The target was a PRC-barrel domain-containing protein from Eubacteriales.

Target sequence: MRIGDMKHKEVINTIDGSRLGYVCDVEIDWTTGRVKTLIIPGPSKMMGLFGRELEYVVPWSNIKKVGEDIILVELATEEFLQEAKF

Starting antibody Fv, numbered sequentially along each chain: VH: QVQLQQSGPRLVRPSQTLSLTCAISGDSITSDLTFWSWIRQSPSRGLEWLGRTFYLEEWDNDYAVSVKSRITVNPDTSRNQFTLQLNSVTPEDTALYYCARRSGPKEPGAAGYFDYWGQGTLVTVSS VL: QSALTQPASVSGSPGQSITISCTGTSSDVISLNNVNWYQQHPDKAPKVLLYEVSKRPSGVSSRFSGSKSGNTASLTISGLQAEDQADYHCSSPARKEGTVFGGGTKLTVL

Predicted complex (target, then binder):
């Protein structure tokens, strides 16, 4: 599977059944070459263009399953929702 | 209109398996983003989530840690129903058992809630 | 012991406002931004009143409102009526699998 294929998969939080949206980026541990987190755009465009956007930063360990059209994650708290880094 | 109808024995002996069935009408057990759950209620512990089954590309389950070694929740798509099996019961498993559907708003980041419940089944575990 | 603590009982007179608290005993276990509230009349299944702290499903009276502050979510019932006499349960998603419910609060309308 290519990283670009992840952008076509919907991320679903199985703790609460919510749709988080589609993967827009990944963080890679460049020393090991492993995917560290998935990045999904958060709730958003609030605060207009001047505030930082929010994003879900989902550690690889919180992924329950990668399906054909979905990625199942387990996120129990809003601590995975962070201000975007660019 | 979604309705959940429960059935199963009301008396179970210790060490046996508690088995309950929840029949679904007005919805499909394979409905997207829908989680079919078992919850029990006792005076000493209140409401206690036990586990669920759901279909998202394939069937999956989640179980509460407290019962994970003893519980199975099985879907039956041909009858549009799901079952609870709780093995090796003790008197501490005496409770009012509910099945429930969890579905929620279709907005990103929105949490769901239990919007439809079965009628409840009081199961007594006693010699 | 539940990770969500509610008072065992509260009471109020018709027309008054009452508040039921739901306090997280460990923020590492639960999310207070996703607290739901359920009303349960005797011999009936629970019925959702509020979700995501303060949002009302269609058909729920505006007399029911919710808020949170710190570790505590609150359900407020204004204009108390006899039919509000019931048990009230809060819930939150757990960090690992499932849902945690508070111990429940019996509301008596005097």
């Amino acid at each position: 599977m290519r990283i670009g294929d992840m952008k076509h998969k919907e991320v679903i939080n199985t703790i609460d059944g919510s749709r988080l949206g589609y993967v827009c980026d990944v963080e890679i541990d460049w020393t090991t070459g492993r995917v560290k987190t998935l990045i999904i755009p958060g709730p958003s465009k609030m605060m207009g263009l001047f505030g930082r956007e929010l994003e879900y930063v989902v550690p690889w360990s919180n992924i329950k399953k990668v399906g054909e059209d979905i990625i199942l994650v387990e996120l129990a708290t809003e601590e995975f929702l962070q201000e975007a880094k660019f | 209109q979604v309705q959940l109808q429960q059935s199963g024995p009301r008396l179970v002996r210790p060490s046996q398996t508690l088995s309950l069935t929840c029949a679904i009408s007005g919805d499909s057990i394979t409905s997207d983003l829908t989680f079919w759950s078992w919850i029990r209620q006792s005076p000493s512990r209140g409401l206690e989530w036990l586990g669920r089954t759901f279909y998202l590309e394939e069937w999956d389950n989640d179980y509460a840690v407290s019962v994970k070694s003893r519980i199975t929740v099985n879907p039956d798509t041909s009858r549009n129903q799901f079952t609870l099996q709780l093995n090796s019961v003790t008197p501490e498993d005496t409770a009012l058992y509910y099945c429930a559907r969890r579905s929620g708003p279709k907005e990103p980041g929105a949490a769901g809630y239990f919007d439809y419940w079965g009628q409840g089944t009081l199961v007594t575990v006693s010699s | 012991q539940s990770a969500l603590t509610q008072p065992a009982s509260v009471s109020g007179s018709p027309g008054q406002s009452i508040t039921i608290s739901c306090t997280g005993t460990s923020s590492d276990v639960i999310s207070l931004n996703n607290v739901n509230w359920y009303q349960q009349h005797p011999d009936k299944a629970p019925k959702v009143l509020l979700y995501e702290v303060s949002k009302r499903p269609s058909g729920v009276s505006s007399r029911f409102s919710g808020s949170k502050s710190g570790n505590t979510a609150s359900l407020t019932i204004s204009g108390l009526q006899a039919e509000d006499q019931a048990d009230y349960h809060c819930s939150s998603p757990a960090r690992k699998e499932g849902t945690v419910f508070g111990g429940g609060t019996k509301l008596t309308v005097l």

All structures and outcomes described here were computed predictions, and none was tested by experiment.

## Trial 1

Two heavy-chain substitutions, F to Y at position 35 and D to K at position 60, ranked worse than the starting design, which remained the incumbent. F35 had rested against target G17, and D60 had formed salt bridges with target K64 and K65. The variant could not be placed reliably, but a lysine facing two others plausibly turned attraction into repulsion.

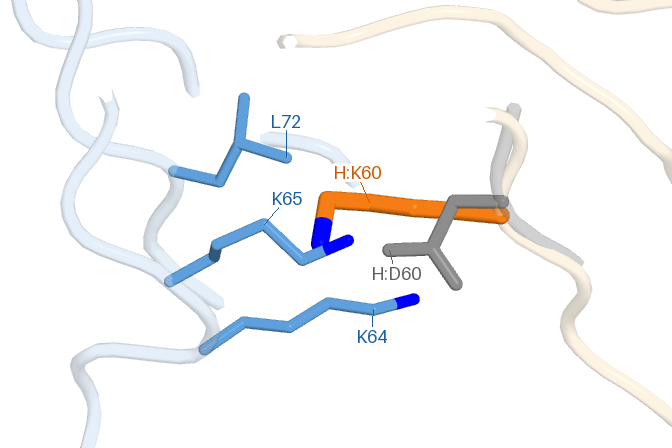
Heavy-chain D to K at position 60, overlaid on the earlier pose, with the old side chain gray, the new orange, and target K64, K65 and L72 blue. In every panel, a dashed line is a polar contact in that particular model; only those that persist from model to model count as bonds in the text.

## Trial 2

With E to D at both heavy-chain position 107 and light-chain position 97, the antibody was predicted to bind more weakly. The glutamates had only grazed target R19 and I15, respectively, and no dependable pose emerged. Such marginal contacts did not explain the loss.

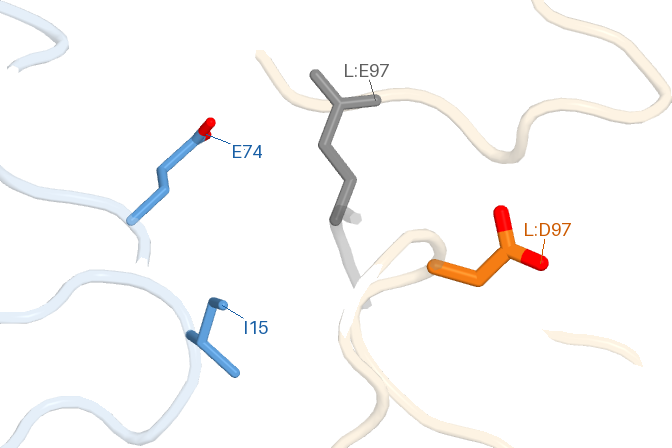
Light-chain E to D at position 97, near target I15 and E74.

## Trial 3

Heavy-chain E to S at position 58 and light-chain R to N at position 95 left the ranking about level, and the incumbent stayed. Salt bridges to target K65 and E79 gave way to hydrogen bonds with target K65 and the A76 backbone, which may have compensated.

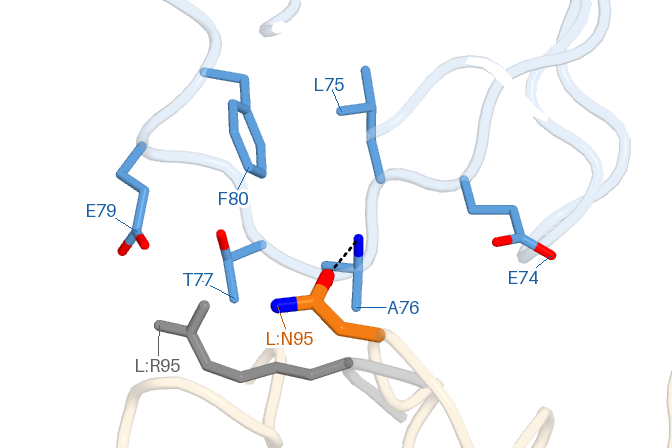
Light-chain R to N at position 95, beside target A76 and E79.

## Trial 4

The heavy-chain pair D to Y at position 32 and A to S at position 110 ranked better and became the incumbent. Position 32 exchanged a salt bridge with target R19 for a hydrogen bond to target E10, while position 110 stayed peripheral. Tyrosine may have suited this mixed-charge patch better than aspartate, although neither substitution was tested alone.

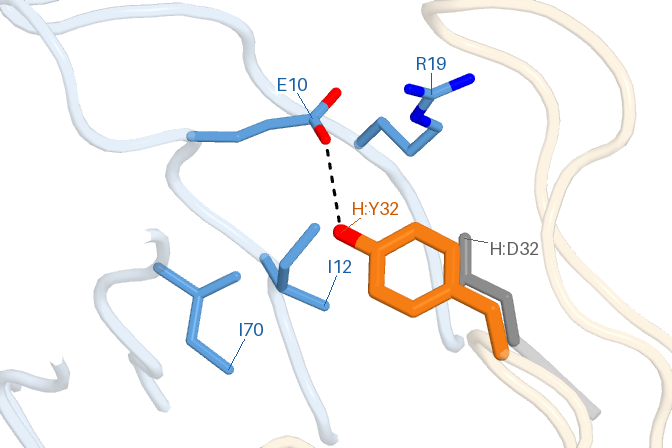
Heavy-chain D to Y at position 32, near target E10 and R19.

## Trial 5

Heavy-chain R to Y at position 52, with light-chain S to E at position 31, was predicted to bind more tightly, and both were carried forward. Position 52 traded a hydrogen bond to the target T14 backbone for one to target K64, whereas light-chain E31 made no lasting contact. Heavy-chain Y32 also gained packing and a hydrogen bond with target R19. Those additions, or the removal of a positive charge near K64, may have helped.

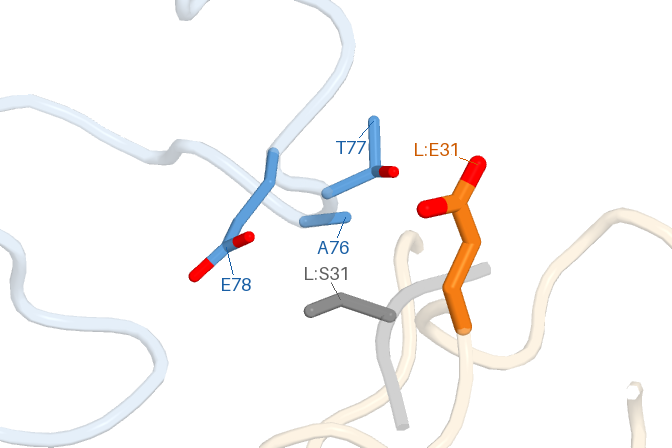
Light-chain S to E at position 31, near target A76, T77 and E78.

## Trial 6

Changing heavy-chain L to S at position 33 and E to Y at position 58 gave a variant far inferior by the score. L33 had lain against target I12 and R19, and E58 had paired with target K65. No trustworthy pose was obtained, but the substitutions presumably sacrificed a hydrophobic contact and a salt bridge together.

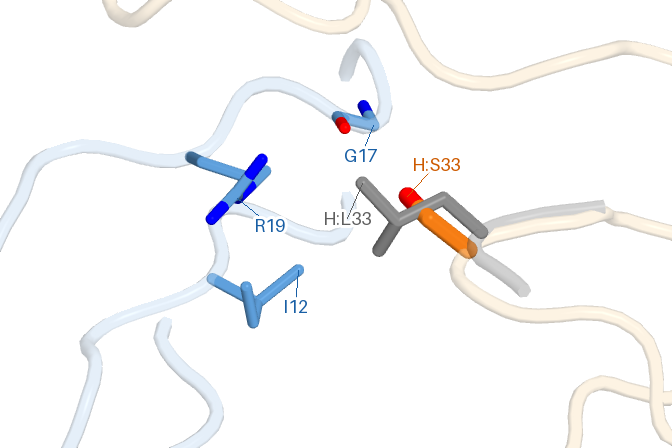
Heavy-chain L to S at position 33, beside target I12, G17 and R19.

## Trial 7

Heavy-chain F to M at position 35 and L to I at position 56 were predicted to destabilize the complex greatly. M35 kept target T14 but lost G17, while I56 touched target L72 as well as I70. Elsewhere in the heavy chain, Y32 lost hold of target R19, and R102 lost its bond to the target T14 backbone. Even similar hydrophobic residues thus seemed able to unsettle their neighbours.

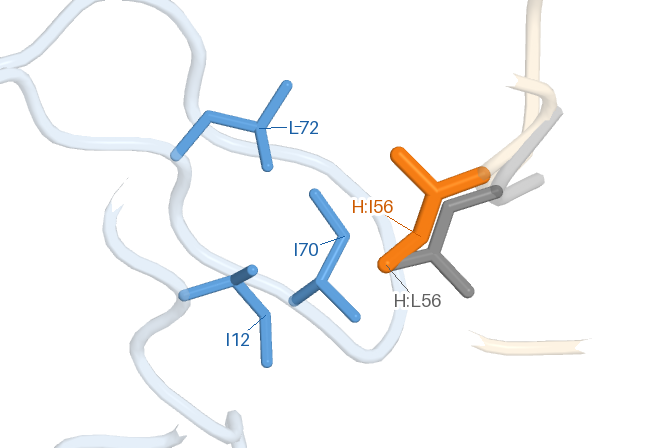
Heavy-chain L to I at position 56, among target I12, I70 and L72.

## Trial 8

A variant with heavy-chain F to Y at position 54 and E to R at position 57 ranked far worse. F54 had contacted target T14 and L72, and E57 had nestled against the target G67–I70 loop, hydrogen-bonding to its backbone. The new arrangement was uncertain, but arginine probably could not replace a carboxylate as an acceptor for backbone amides, despite the loop's negative charge.

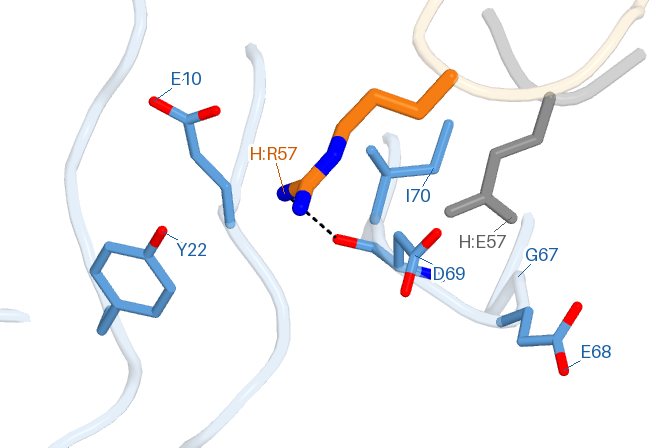
Heavy-chain E to R at position 57, at the target G67–I70 loop.

## Trial 9

Heavy-chain Y to G at position 32 and S to D at position 110 were predicted to bind much more weakly. No reliable complex was modelled. Glycine removed the side chain that had engaged target E10 and R19, a likely cost, though an effect of the new charge at position 110 could not be excluded.

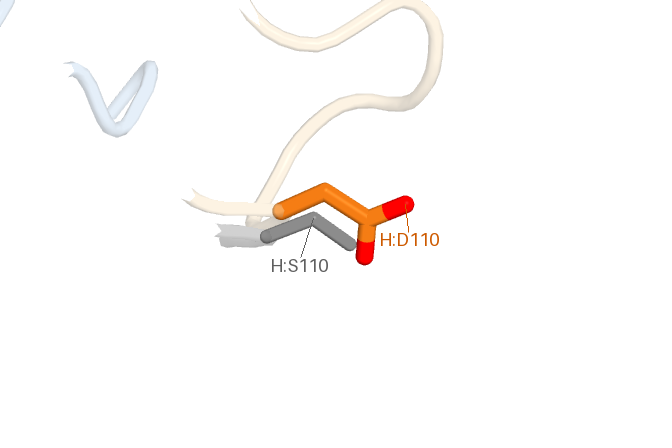
Heavy-chain S to D at position 110, with no target residue close enough to draw.

## Trial 10

Introducing heavy-chain L to Y at position 56 and A to W at position 111 made the design far inferior by the score. Y56 added hydrogen bonds to target D69 and I70, and W111 covered target I12 and G17–R19 where alanine had touched D16. However, heavy-chain Y32 lost its contacts with target E10 and R19, suggesting that the added bulk displaced more valuable interactions.

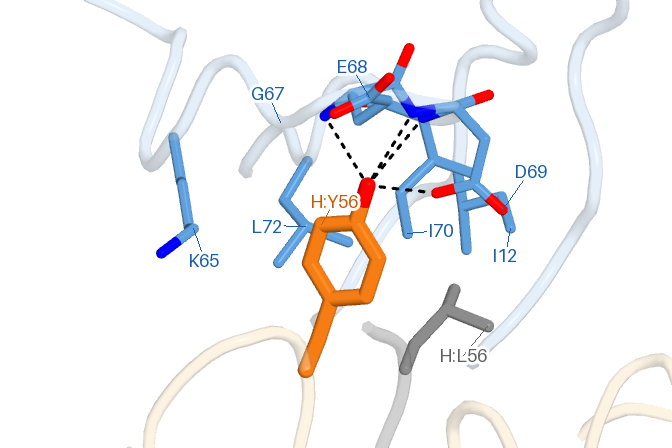
Heavy-chain L to Y at position 56, near target K65, D69 and I70.

## Trial 11

Heavy-chain Y to F at position 52, combined with E to G at position 57, ranked far worse. The pair removed the hydroxyl that had bonded to target K64 and the side chain that had gripped the target G67–I70 loop. The pose was unresolved, and either loss could have been responsible.

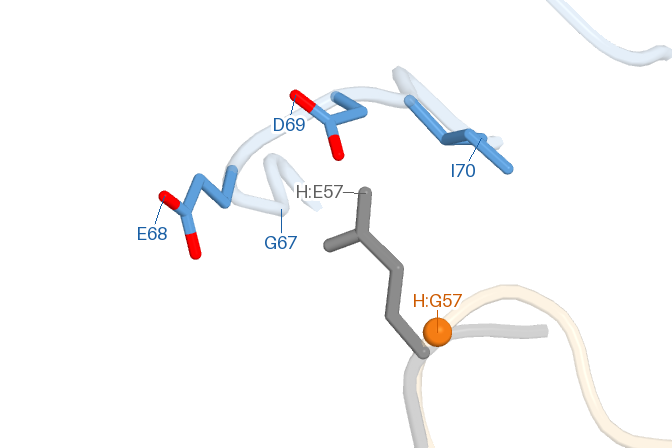
Heavy-chain E to G at position 57, beside target G67–I70.

## Trial 12

With E to D at heavy-chain positions 57 and 107, the antibody was predicted to bind far worse. It had no convincing pose, although charge was conserved. Aspartate may have been too short to reach the target E68–I70 backbone from position 57, but the substitution at 107 had also featured in the loss in trial 2.

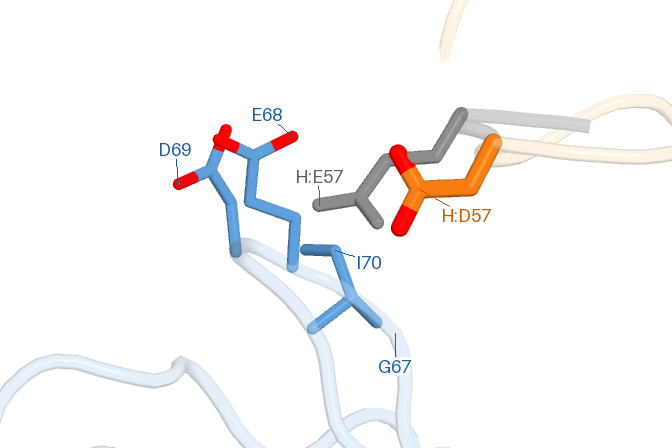
Heavy-chain E to D at position 57, facing target G67–I70.

## Trial 13

Heavy-chain G to D at position 109 and light-chain G to Q at position 98 were predicted to destabilize the complex severely. The first glycine had shared a backbone hydrogen bond with target R19, and the second had brushed target I15. The variant could not be positioned with confidence; side chains perhaps crowded these loops or altered their conformations.

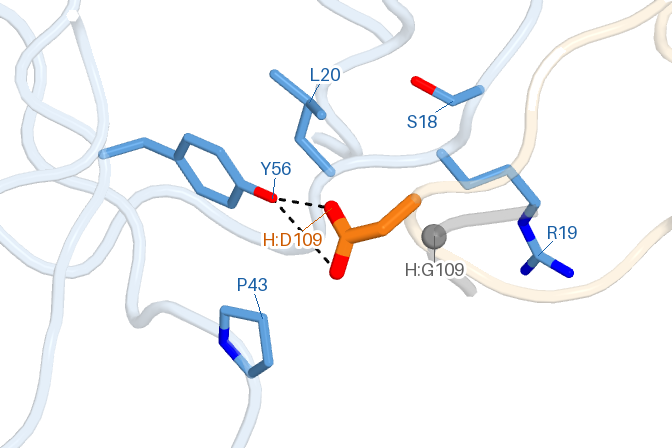
Heavy-chain G to D at position 109, near target S18, R19 and L20.

## Trial 14

Heavy-chain S to H at position 110, with the light-chain reversion E to S at position 31, was superior by the score and became the incumbent. H110 only skimmed target G17 and S18, S31 lightly touched target E78, and light-chain P93 regained contact with target D16. Removing a glutamate near E78 may have eased repulsion, but these small contact changes left the cause open.

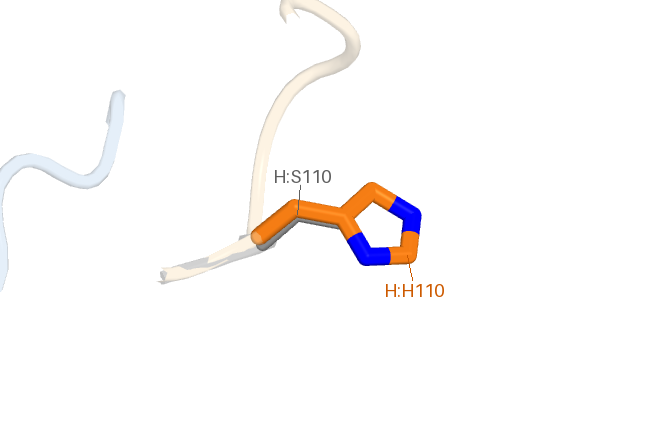
Heavy-chain S to H at position 110, with no target residue within drawing range.

## Trial 15

Heavy-chain L to V at position 33 and R to F at position 102 ranked about the same as the incumbent and were not retained. Valine preserved the packing against target I12 and R19. F102 still contacted target D16 but gave up backbone bonds to T14 and I15, a loss perhaps offset when heavy-chain Y52 switched from target K64 to the T14 backbone.

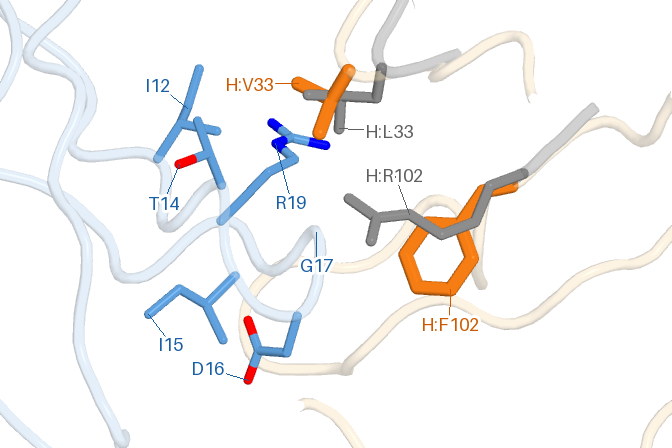
Heavy-chain L to V at position 33 and R to F at position 102, around target I12, T14, D16 and R19.

## Trial 16

Pairing heavy-chain R to F at position 102 with P to R at position 108 left predicted binding essentially unchanged, so the incumbent stood. F102 again lay against target D16. Where proline had contacted target R19, R108 bonded to the backbone of target L20 and P41, possibly balancing the bonds lost at position 102.

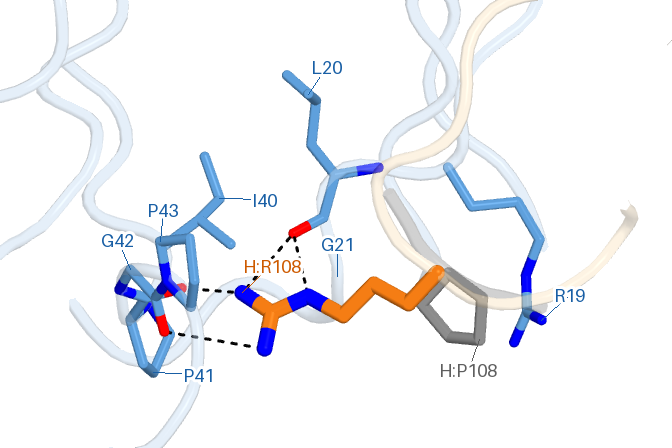
Heavy-chain P to R at position 108, near target R19, L20 and P41.

## Trial 17

The heavy-chain substitutions L to F at position 33 and P to I at position 108 ranked far worse. Both positions kept their partners, and I108 added target L20. Yet heavy-chain Y32 lost its packing and hydrogen bond with target R19, and heavy-chain F54 lost target L72. Trials 15 and 16 had tolerated losing that hydrogen bond, so the packing may have mattered more.

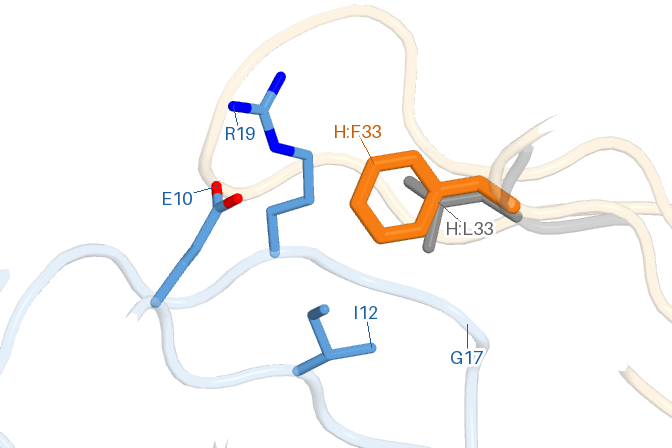
Heavy-chain L to F at position 33, beside target I12 and R19.

## Trial 18

Heavy-chain E to H at position 57 and light-chain R to H at position 95 were predicted to bind far more weakly. No credible pose emerged. The histidines probably reproduced neither the glutamate's bonds to the target E68–I70 backbone nor the arginine's salt bridge with target E79. Since that bridge had been dispensable in trial 3, position 57 was the likelier cause.

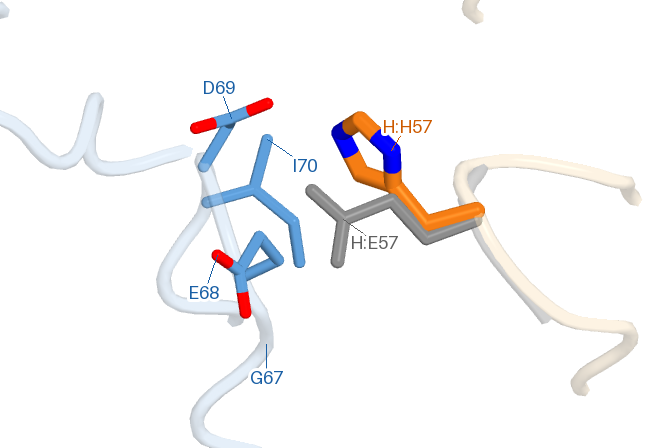
Heavy-chain E to H at position 57, overlaid on the earlier pose beside target G67–I70.

## The resulting design

The best design came from trial 14 and ranked far better than the start, with a moderately confident predicted interface. Its net substitutions were all in the heavy chain: D to Y at position 32, R to Y at position 52 and A to H at position 110.

Final sequence: VH: QVQLQQSGPRLVRPSQTLSLTCAISGDSITSYLTFWSWIRQSPSRGLEWLGYTFYLEEWDNDYAVSVKSRITVNPDTSRNQFTLQLNSVTPEDTALYYCARRSGPKEPGHAGYFDYWGQGTLVTVSS VL: QSALTQPASVSGSPGQSITISCTGTSSDVISLNNVNWYQQHPDKAPKVLLYEVSKRPSGVSSRFSGSKSGNTASLTISGLQAEDQADYHCSSPARKEGTVFGGGTKLTVL

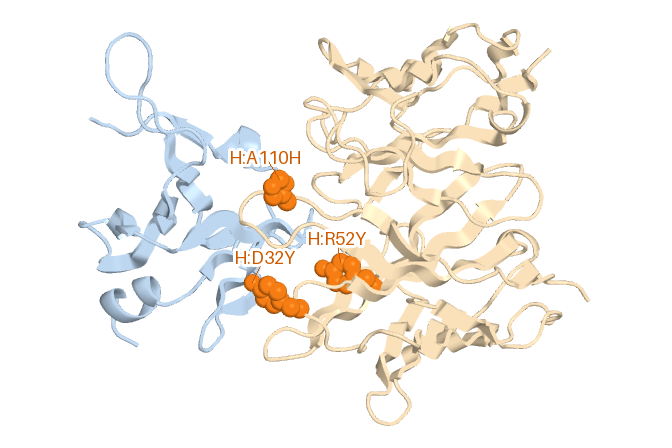
The final complex, with the target pale blue, the binder pale orange and side chains differing from the start as orange spheres.

The predictions favored a binder that covered target I12, T14, G17, R19, I70 and L72 with well-fitted aromatic and aliphatic side chains: heavy-chain Y32, F35, F54 and L56, with leucine or perhaps valine at 33. Around these, they favored heavy-chain E57 against the target E68–I70 backbone, and heavy-chain Y52 with acidic E58 and D60 facing target K64 and K65. Small heavy-chain residues at 109, 111 and 112 lay close to target D16 and R19, while heavy-chain 58 and 102 and light-chain 95 tolerated some change.

The predictions disfavored every variant that replaced heavy-chain E57, as well as those that put a lysine opposite the target's lysines, gave side chains to loop glycines, or pulled heavy-chain Y32 off target R19. Because substitutions came in pairs, these assignments remained inferences, but preserving that packing appeared to count for more than adding contacts with larger side chains.